Editing a minibinder against Wolbachia uL18

The target is large ribosomal subunit protein uL18 from Wolbachia.

Target sequence: MRRLYNFLSNYERRKIRNRKKLNGNFRISLFKSNRHFYAQLIDDTKSITLTSASTLDPKIRDACKSKVNANSVRQVASLMAERLSGVKLDQQIIFDCGAYKYTGVISQFAEVLRNAGLRF

Starting minibinder sequence: SEKEELLKDAIEELKGQIEDLKDLIKELRNVPKSKKKKKRKLRRAIRDLKKMIINQIKLIILLMREIAQ

Here is the predicted structure of the unmutated complex.
């Protein structure tokens, strides 16, 4: 048995497992800090980032007040949905929550995107 | 000019990501040795934010190329 394989944390194993379930060229990647929530649309085949939205965006920054909560995350999602409408998406978008659980603000972000017509 | 506005917004987002990274690194340095779980969480967050910063730079480069066309 390889020693390095046994040192993988539950966090790293969860990230690997979730990544293996993803089948598609486009991925929505998320990160949240204490003050800000970030979302990026990534094209994994071209290794480029097509668009982004966050609580730091000047269009919503004042309304988000440097807090990560349902209100601010829903505003990021609305802005992201608007920017996604300008991108020709001919393949499935994969919602990549990484090691985050699909609850709380993560699920609320996803629901706003689904209500805007995104399928994932 | 629509793409120029998107570029401006993307650069402001990158600046904020860098400030968040600085904050996380400072927080990690101030965590006591006894709080190993908190240190591990911070190291993971720092790594993940670095990846997001790299991806943000890729977006900025793409927008710059599209404006130059």
């Amino acid at each position: 048995m390889r020693r390095l394989y046994n040192f993988l944390s539950n966090y790293e194993r969860r990230k690997i497992r979730n990544r293996k379930k993803l089948n598609g060229n486009f991925r929505i990647s998320l990160f949240k800090s204490n003050r800000h929530f970030y979302a990026q649309l990534i094209d994994d085949t071209k290794s480029i980032t097509l668009t982004s939205a966050s609580t730091l965006d000047p269009k919503i920054r004042d309304a988000c007040k440097s807090k990560v909560n349902a209100n601010s995350v829903r505003q990021v999602a609305s802005l992201m949905a608007e920017r996604l409408s300008g991108v020709k998406l001919d393949q499935q978008i994969i919602f990549d929550c990484g090691a985050y659980k699909y609850t709380g603000v993560i699920s609320q972000f996803a629901e706003v995107l689904r209500n805007a017509g995104l399928r994932f | 000019s629509e793409k120029e506005e998107l570029l401006k917004d993307a650069i402001e987002e990158l600046k904020g990501q860098i400030e968040d990274l600085k904050d996380l690194i400072k927080e990690l340095r101030n965590v006591p040795k006894s709080k190993k779980k908190k240190k591990r969480k911070l190291r993971r967050a720092i790594r993940d934010l670095k990846k997001m910063i790299i991806n943000q730079i890729k977006l900025i480069i793409l927008l710059m190329r599209e404006i130059a066309q």

All structures and effects on binding described here are computed, not measured.

The first candidate makes two edits to the binder, p.Asp20Ile in helix 1 and p.Leu59Pro in helix 2. Asp20 hydrogen-bonds to target Ser33 and Tyr38 and forms a salt bridge with target Arg35, while Leu59 rests against target Thr49 and Thr51. Predicted affinity decreases sharply, and no reliable complex emerges. Isoleucine cannot make those polar contacts and proline tends to break helices, so either could be responsible.

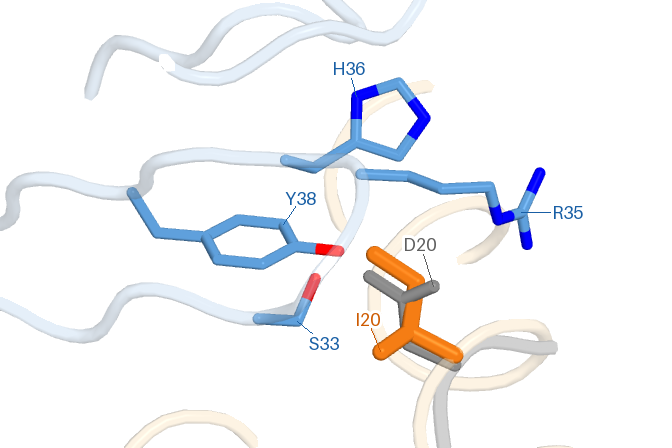
The p.Asp20Ile edit overlaid near target Ser33, Arg35 and Tyr38, with the old side chain gray, the new one orange and target residues blue. Each close-up shows one of several predicted models, with close polar atoms joined by dashes; only those that persist from model to model count as bonds in the text.

The starting design, still the best so far and hence the incumbent, next receives p.Glu27Thr, at a helix 1 glutamate that only grazes target Asn34. The result is a large decrease in predicted affinity. The binder shifts, and Thr27 has no lasting target contact. So faint an original contact does not explain the loss.

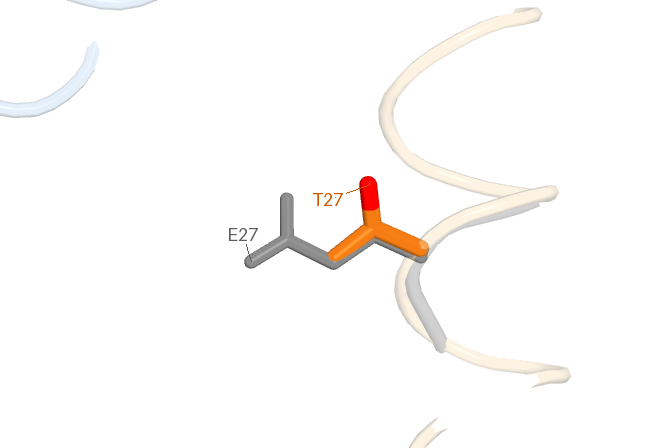
An overlay of p.Glu27Thr, with no target residue near enough to draw.

In helix 2, p.Lys58Thr replaces a lysine that hydrogen-bonds to the backbone of target Ser47. Predicted affinity falls steeply, leaving the binder's placement uncertain. Threonine is probably too short to reach that backbone, and it is less suited to a helix.

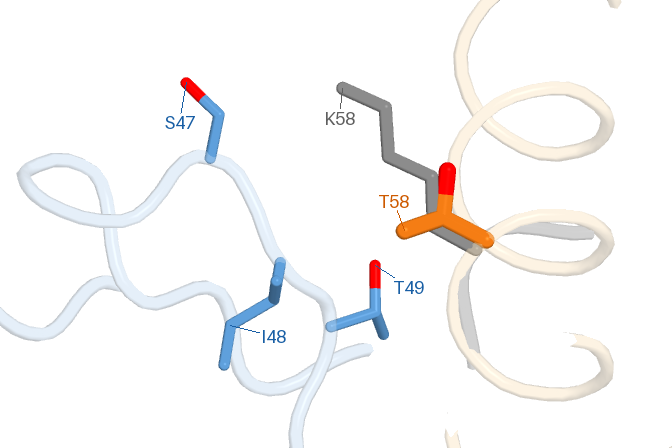
The p.Lys58Thr edit overlaid beside target Ser47, Ile48 and Thr49.

Another helix 2 candidate combines p.Asp48Glu and p.Lys51Arg. Asp48 hydrogen-bonds to target Tyr11, pairs with target Lys15 and touches target Phe31; binder Lys51 sits near the like charge of that same lysine. Predicted affinity decreases greatly, without a dependable bound arrangement. Both charges are preserved, which suggests that side-chain length or shape matters here.

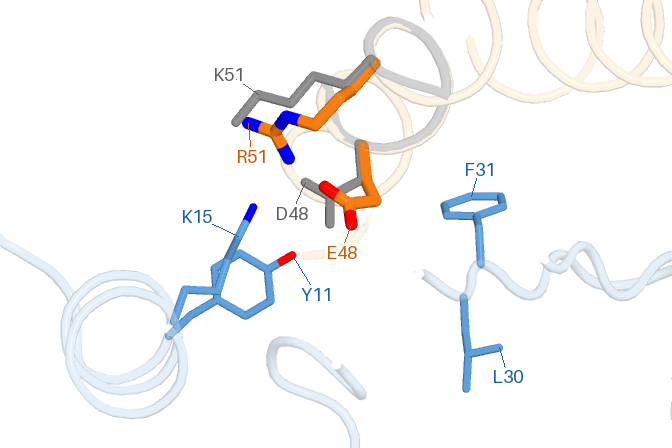
An overlay of p.Asp48Glu and p.Lys51Arg near target Tyr11, Lys15 and Phe31.

The pair p.Asp20Tyr and p.Lys58Tyr replaces the binder's polar links to target Ser33, Arg35 and Tyr38 on one side and target Ser47 on the other. There is a large drop in predicted affinity. The binder docks differently, with Tyr20 making no persistent contact and Tyr58 lying against target Ile42, Ser47 and Ile48. The bulky rings may not fit the original arrangement.

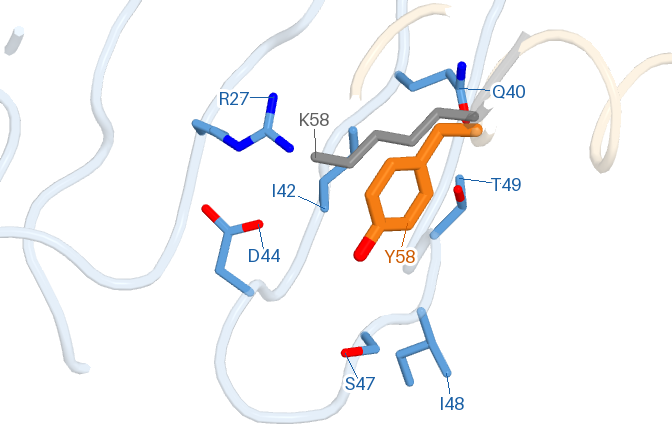
The p.Lys58Tyr edit overlaid among target Ile42, Ser47 and Ile48.

With p.Leu59Ile, the binder leucine lying on target strand residues Thr49 and Thr51 becomes its isomer. Predicted affinity decreases sharply. The binder moves, Ile59 has no stable contact, and binder Asp9 loses its salt bridge to target Arg83. Branching closer to the backbone may spoil the fit against the strand.

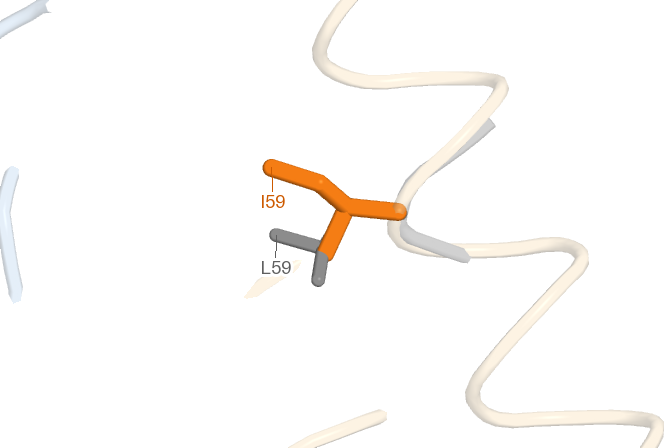
An overlay of p.Leu59Ile, with no target residue within drawing range.

Next come p.Arg47Trp and p.Leu62Ser, both in helix 2. Arg47 is close to the positive charge of target Lys15, and Leu62 contacts target Leu50. The pair greatly decreases predicted affinity and gives no trustworthy pose. Losing the hydrophobic contact between the leucines is a plausible cause, though the tryptophan could also contribute.

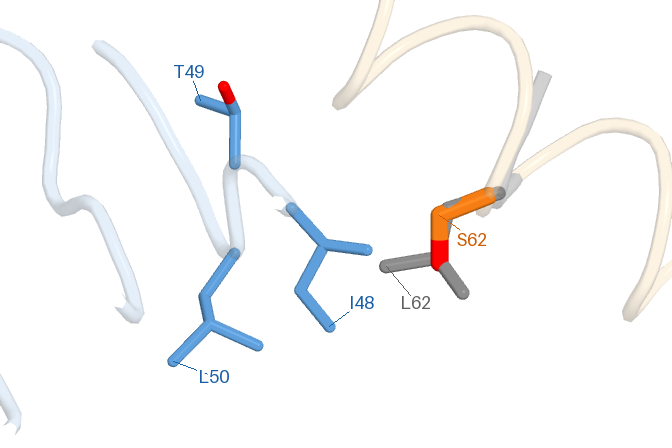
The p.Leu62Ser edit overlaid next to target Ile48, Thr49 and Leu50.

The following candidate joins p.Glu13Lys in helix 1 to p.Arg47Ala, which removes the charge near target Lys15. Glu13 touches target Tyr38 and Ser54, hydrogen-bonds to target Ser52 and Ser54, and lies near acidic target Asp57. Predicted affinity is far lower, and the complex is poorly defined. Both edits should ease charge repulsion, so the glutamate's hydrogen bonds may matter more than that relief.

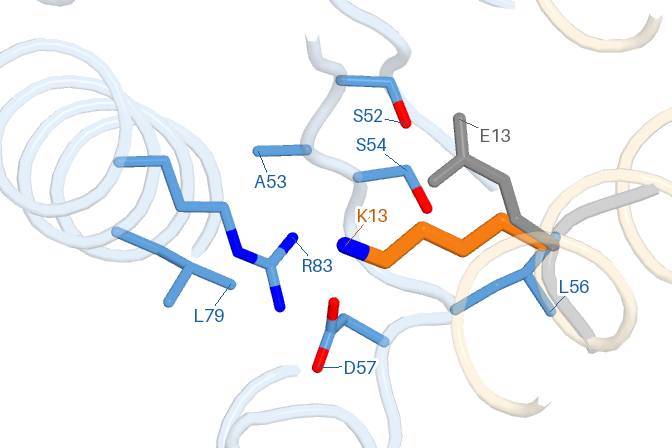
An overlay of p.Glu13Lys near target Ser52, Ser54 and Asp57.

Combining p.Glu13His with p.Leu59Ser alters the same serine-binding glutamate and the leucine over target Thr49 and Thr51. A large decrease in predicted affinity follows. His13 bonds to target Ser52 but not Ser54, while Ser59 bonds to the backbone of target Thr49 and no longer reaches Thr51. Binder Asn55 and Gln56 also lose hydrogen bonds to this strand, suggesting a looser hold along it.

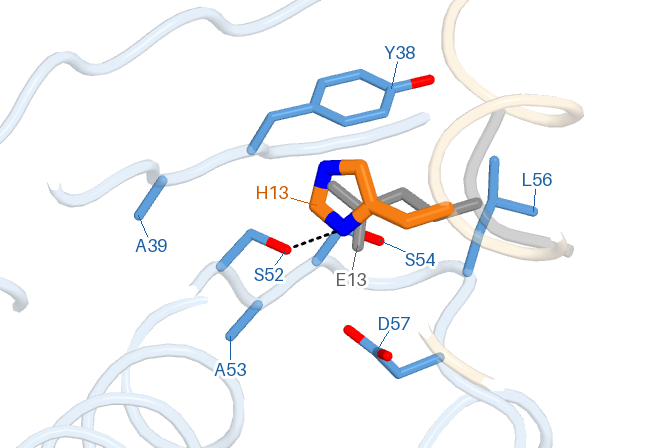
The p.His13 side chain from p.Glu13His beside target Tyr38, Ser52 and Ser54.

On its own, p.Asp20Ala removes the carboxylate that engages target Ser33, Arg35 and Tyr38. Predicted affinity drops steeply, and the binder cannot be placed with confidence. Alanine is small and favors helices, so the missing polar contacts are the likeliest explanation.

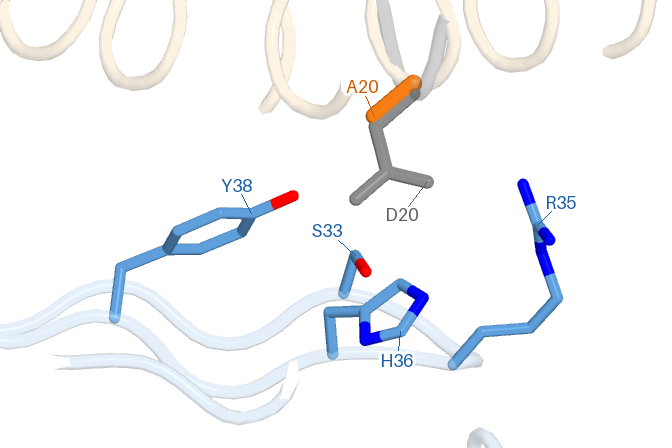
An overlay of p.Asp20Ala near target Ser33, Arg35 and Tyr38.

The edit p.Gln17Glu puts a charge on a helix 1 residue that leans on target Tyr38. It causes a large decrease in predicted affinity, with no convincing docked structure. The shape hardly changes, so the cost probably comes from holding a negative charge against the aromatic ring, near binder Glu13 and Asp20.

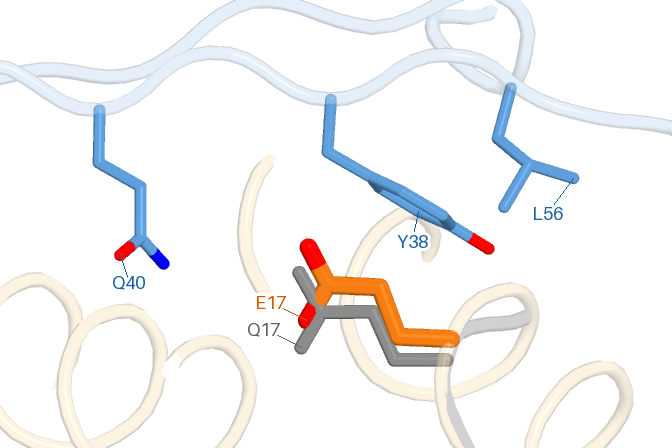
The p.Gln17Glu edit overlaid beside target Tyr38, Gln40 and Leu56.

In helix 1, p.Glu13Asp shortens the partner of target Ser52 and Ser54, and p.Gly16Val enlarges a residue that just brushes target Tyr38 and Leu56. Predicted affinity is about the same, and the incumbent stays. Asp13 retains only the hydrogen bond to target Ser54, while Val16 meets target His36 and Leu56. The added packing may offset the lost contacts.

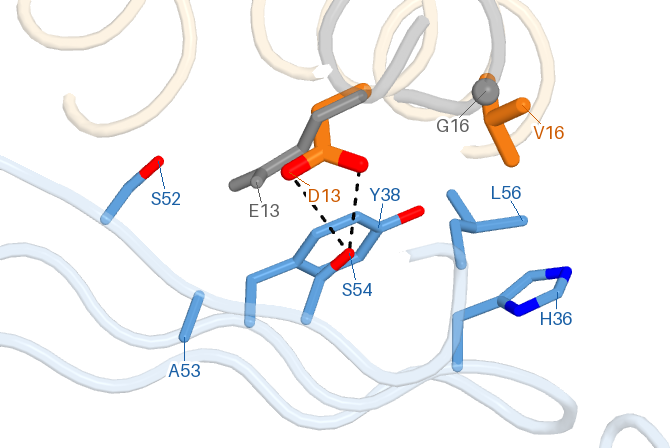
The edits p.Glu13Asp and p.Gly16Val with target His36, Ser54 and Leu56.

Helix 2 then receives p.Asp48Phe and p.Met52Gln. Asp48 engages target Tyr11, Lys15 and Phe31, and Met52 sits on target strand residues Leu30, Phe31, Tyr38 and Gln40. Predicted affinity decreases heavily, and no clear binding mode remains. Losing the aspartate's polar links or putting an amide on a largely hydrophobic patch could each account for this.

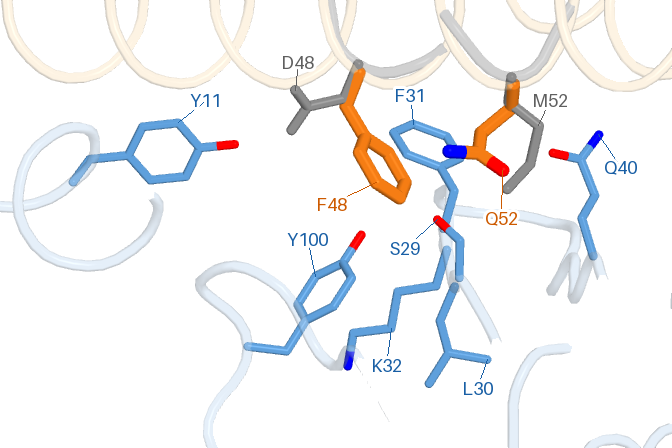
An overlay of p.Asp48Phe and p.Met52Gln near target Tyr11, Phe31 and Gln40.

The single edit p.Met52Phe changes that same methionine over target Leu30, Phe31, Tyr38 and Gln40. Predicted affinity increases, and this candidate becomes the incumbent. Phe52 keeps those contacts, including a backbone hydrogen bond with target Gln40, and also reaches target Ser29. A broad, rigid ring probably covers this partly aromatic surface better than flexible methionine.

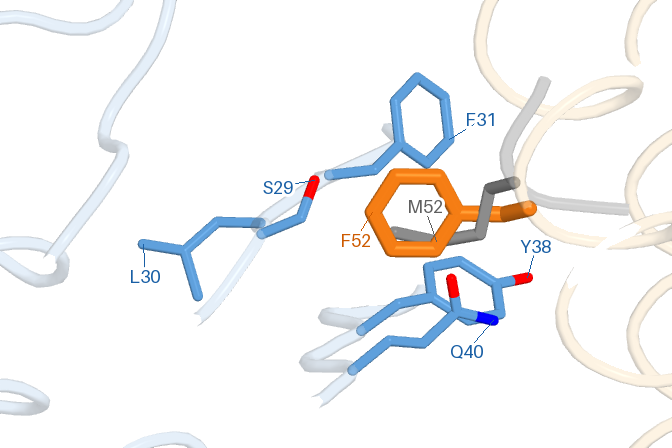
The p.Met52Phe edit among target Ser29, Leu30, Phe31, Tyr38 and Gln40.

On this incumbent, p.Leu6Ala trims a helix 1 contact with target Arg83, and p.Phe52Tyr adds a hydroxyl to the ring beside target Phe31 and Tyr38. Predicted affinity falls sharply. The binder adopts another pose, with Ala6 against target Tyr38 and Tyr52 against target Phe7, Asp96 and Gly98. The original patch may not accommodate a hydroxyl, but neither edit is isolated.

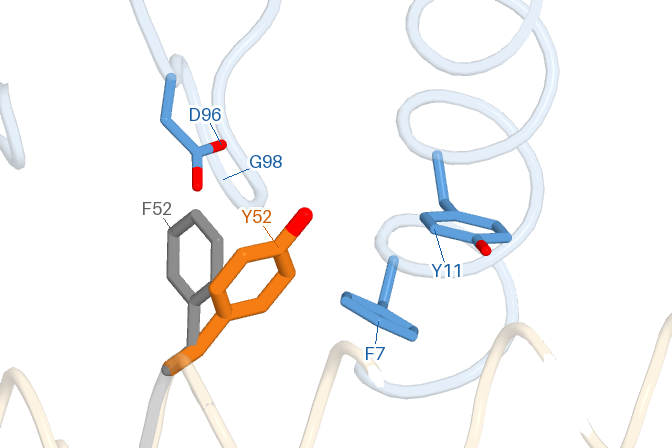
The p.Phe52Tyr edit overlaid near target Phe7, Asp96 and Gly98.

The next candidate carries p.Gln17Met and p.Leu24Tyr in helix 1, where Gln17 touches target Tyr38 and Leu24 has no regular target partner. An increase in predicted affinity makes it the incumbent. Met17 stays on target Tyr38, while Tyr24 reaches target Phe31, Ser33 and Asn34, hydrogen-bonding to the Asn34 backbone. Binder Ala45 loses contact with target Phe31. The gain could come from methionine's nonpolar packing, tyrosine's added reach, or both.

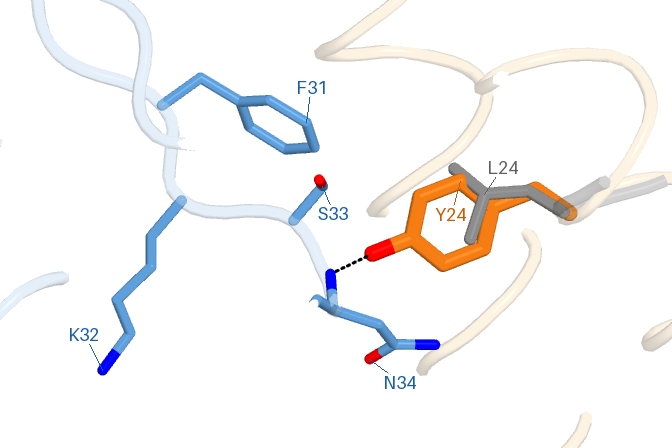
The p.Leu24Tyr edit beside target Phe31, Ser33 and Asn34.

Now p.Leu6Ala is paired with p.Asp48Arg. In the incumbent, Leu6 only skims target Arg83, and Asp48 rests on target Phe31. Predicted affinity decreases, so neither edit is kept. Ala6 has no consistent contact, and Arg48 still touches target Phe31. These small contact changes leave the cause unclear.

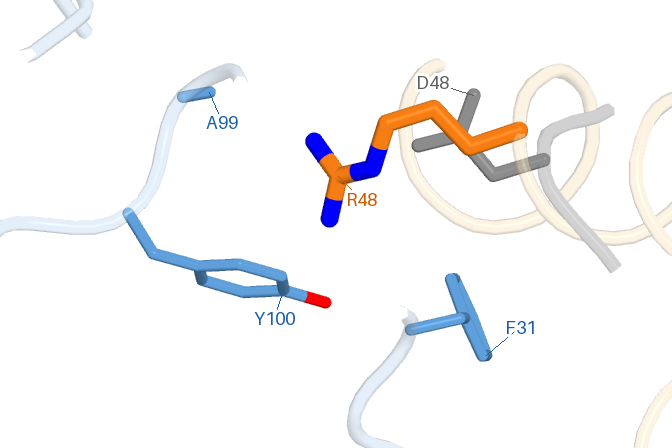
The p.Asp48Arg edit with target Phe31, Ala99 and Tyr100.

With p.Asp20Asn, the binder loses the charge on a residue that now hydrogen-bonds to target Ser33 and Tyr38 without a salt bridge. Predicted affinity is essentially unchanged, and the incumbent keeps aspartate. Asn20 preserves both bonds. Set beside the earlier alanine result, this suggests that hydrogen bonding matters more than charge here, at least in this incumbent.

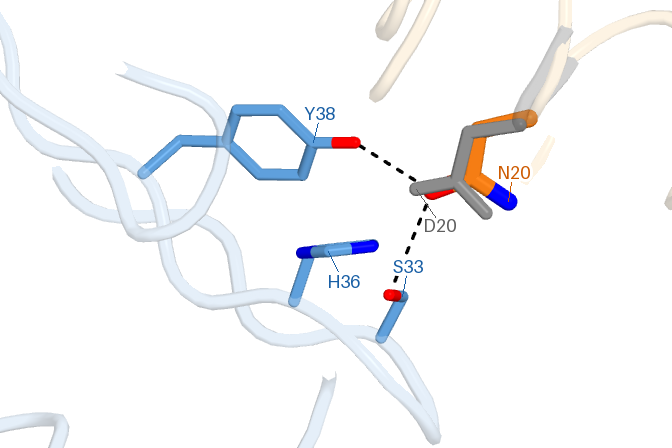
The p.Asp20Asn edit near target Ser33, His36 and Tyr38.

The edits p.Glu12Ile and p.Glu13Thr replace adjacent acids in helix 1. Glu12 touches target Pro58, while Glu13 hydrogen-bonds to target Ser54 close to negatively charged target Asp57. Predicted affinity increases, and both edits are kept. Ile12 lies against target loop residues Leu56 and Pro58, and Thr13 touches target Tyr38 while keeping the bond to Ser54. Binder Gly16 and Met17 gain backbone hydrogen bonds with target Tyr38, although Tyr24 loses its hold on target Asn34. Better packing and less repulsion plausibly outweigh that loss.

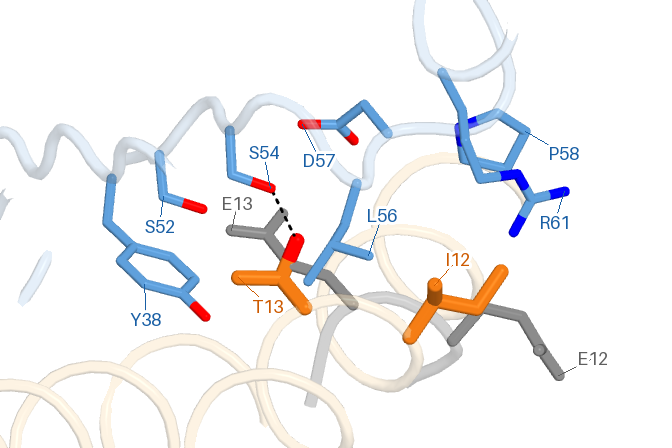
The edits p.Glu12Ile and p.Glu13Thr with target Tyr38, Ser54, Leu56, Asp57 and Pro58.

This candidate is the best overall, with far higher predicted affinity than the start and a confidently modelled interface. It carries p.Glu12Ile, p.Glu13Thr, p.Gln17Met, p.Leu24Tyr and p.Met52Phe.

Final sequence: SEKEELLKDAIITLKGMIEDLKDYIKELRNVPKSKKKKKRKLRRAIRDLKKFIINQIKLIILLMREIAQ

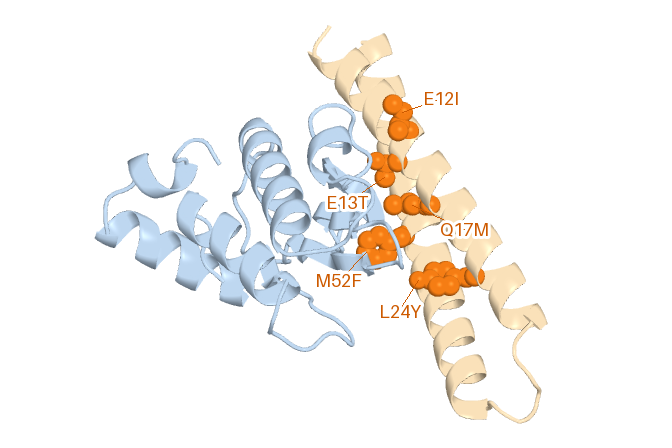
The whole final complex, with the target pale blue, the binder pale orange and side chains that differ from the start as orange spheres.

The predictions favor a binder that covers the target's strand surface around Phe31 and Tyr38 with nonpolar and aromatic side chains. Phenylalanine at binder position 52 is the only gain traced to a single edit. Met17 with Tyr24 is favored as a pair, as is Ile12 with Thr13, which puts uncharged residues near target Asp57 while keeping the hydrogen bond to target Ser54.

Around that core, the predictions favor aspartate or asparagine at binder position 20 to bond with target Ser33 and Tyr38, lysine at 58 to reach target Ser47, and leucine at 59 against target Thr49 and Thr51. Binder Asp48 and Leu62 also look worth keeping, though that evidence comes from paired edits. The changes to avoid in the binder are glutamate at 17, alanine at 20, threonine at 27 or 58, isoleucine at 59 and, less certainly, a polar group at 52.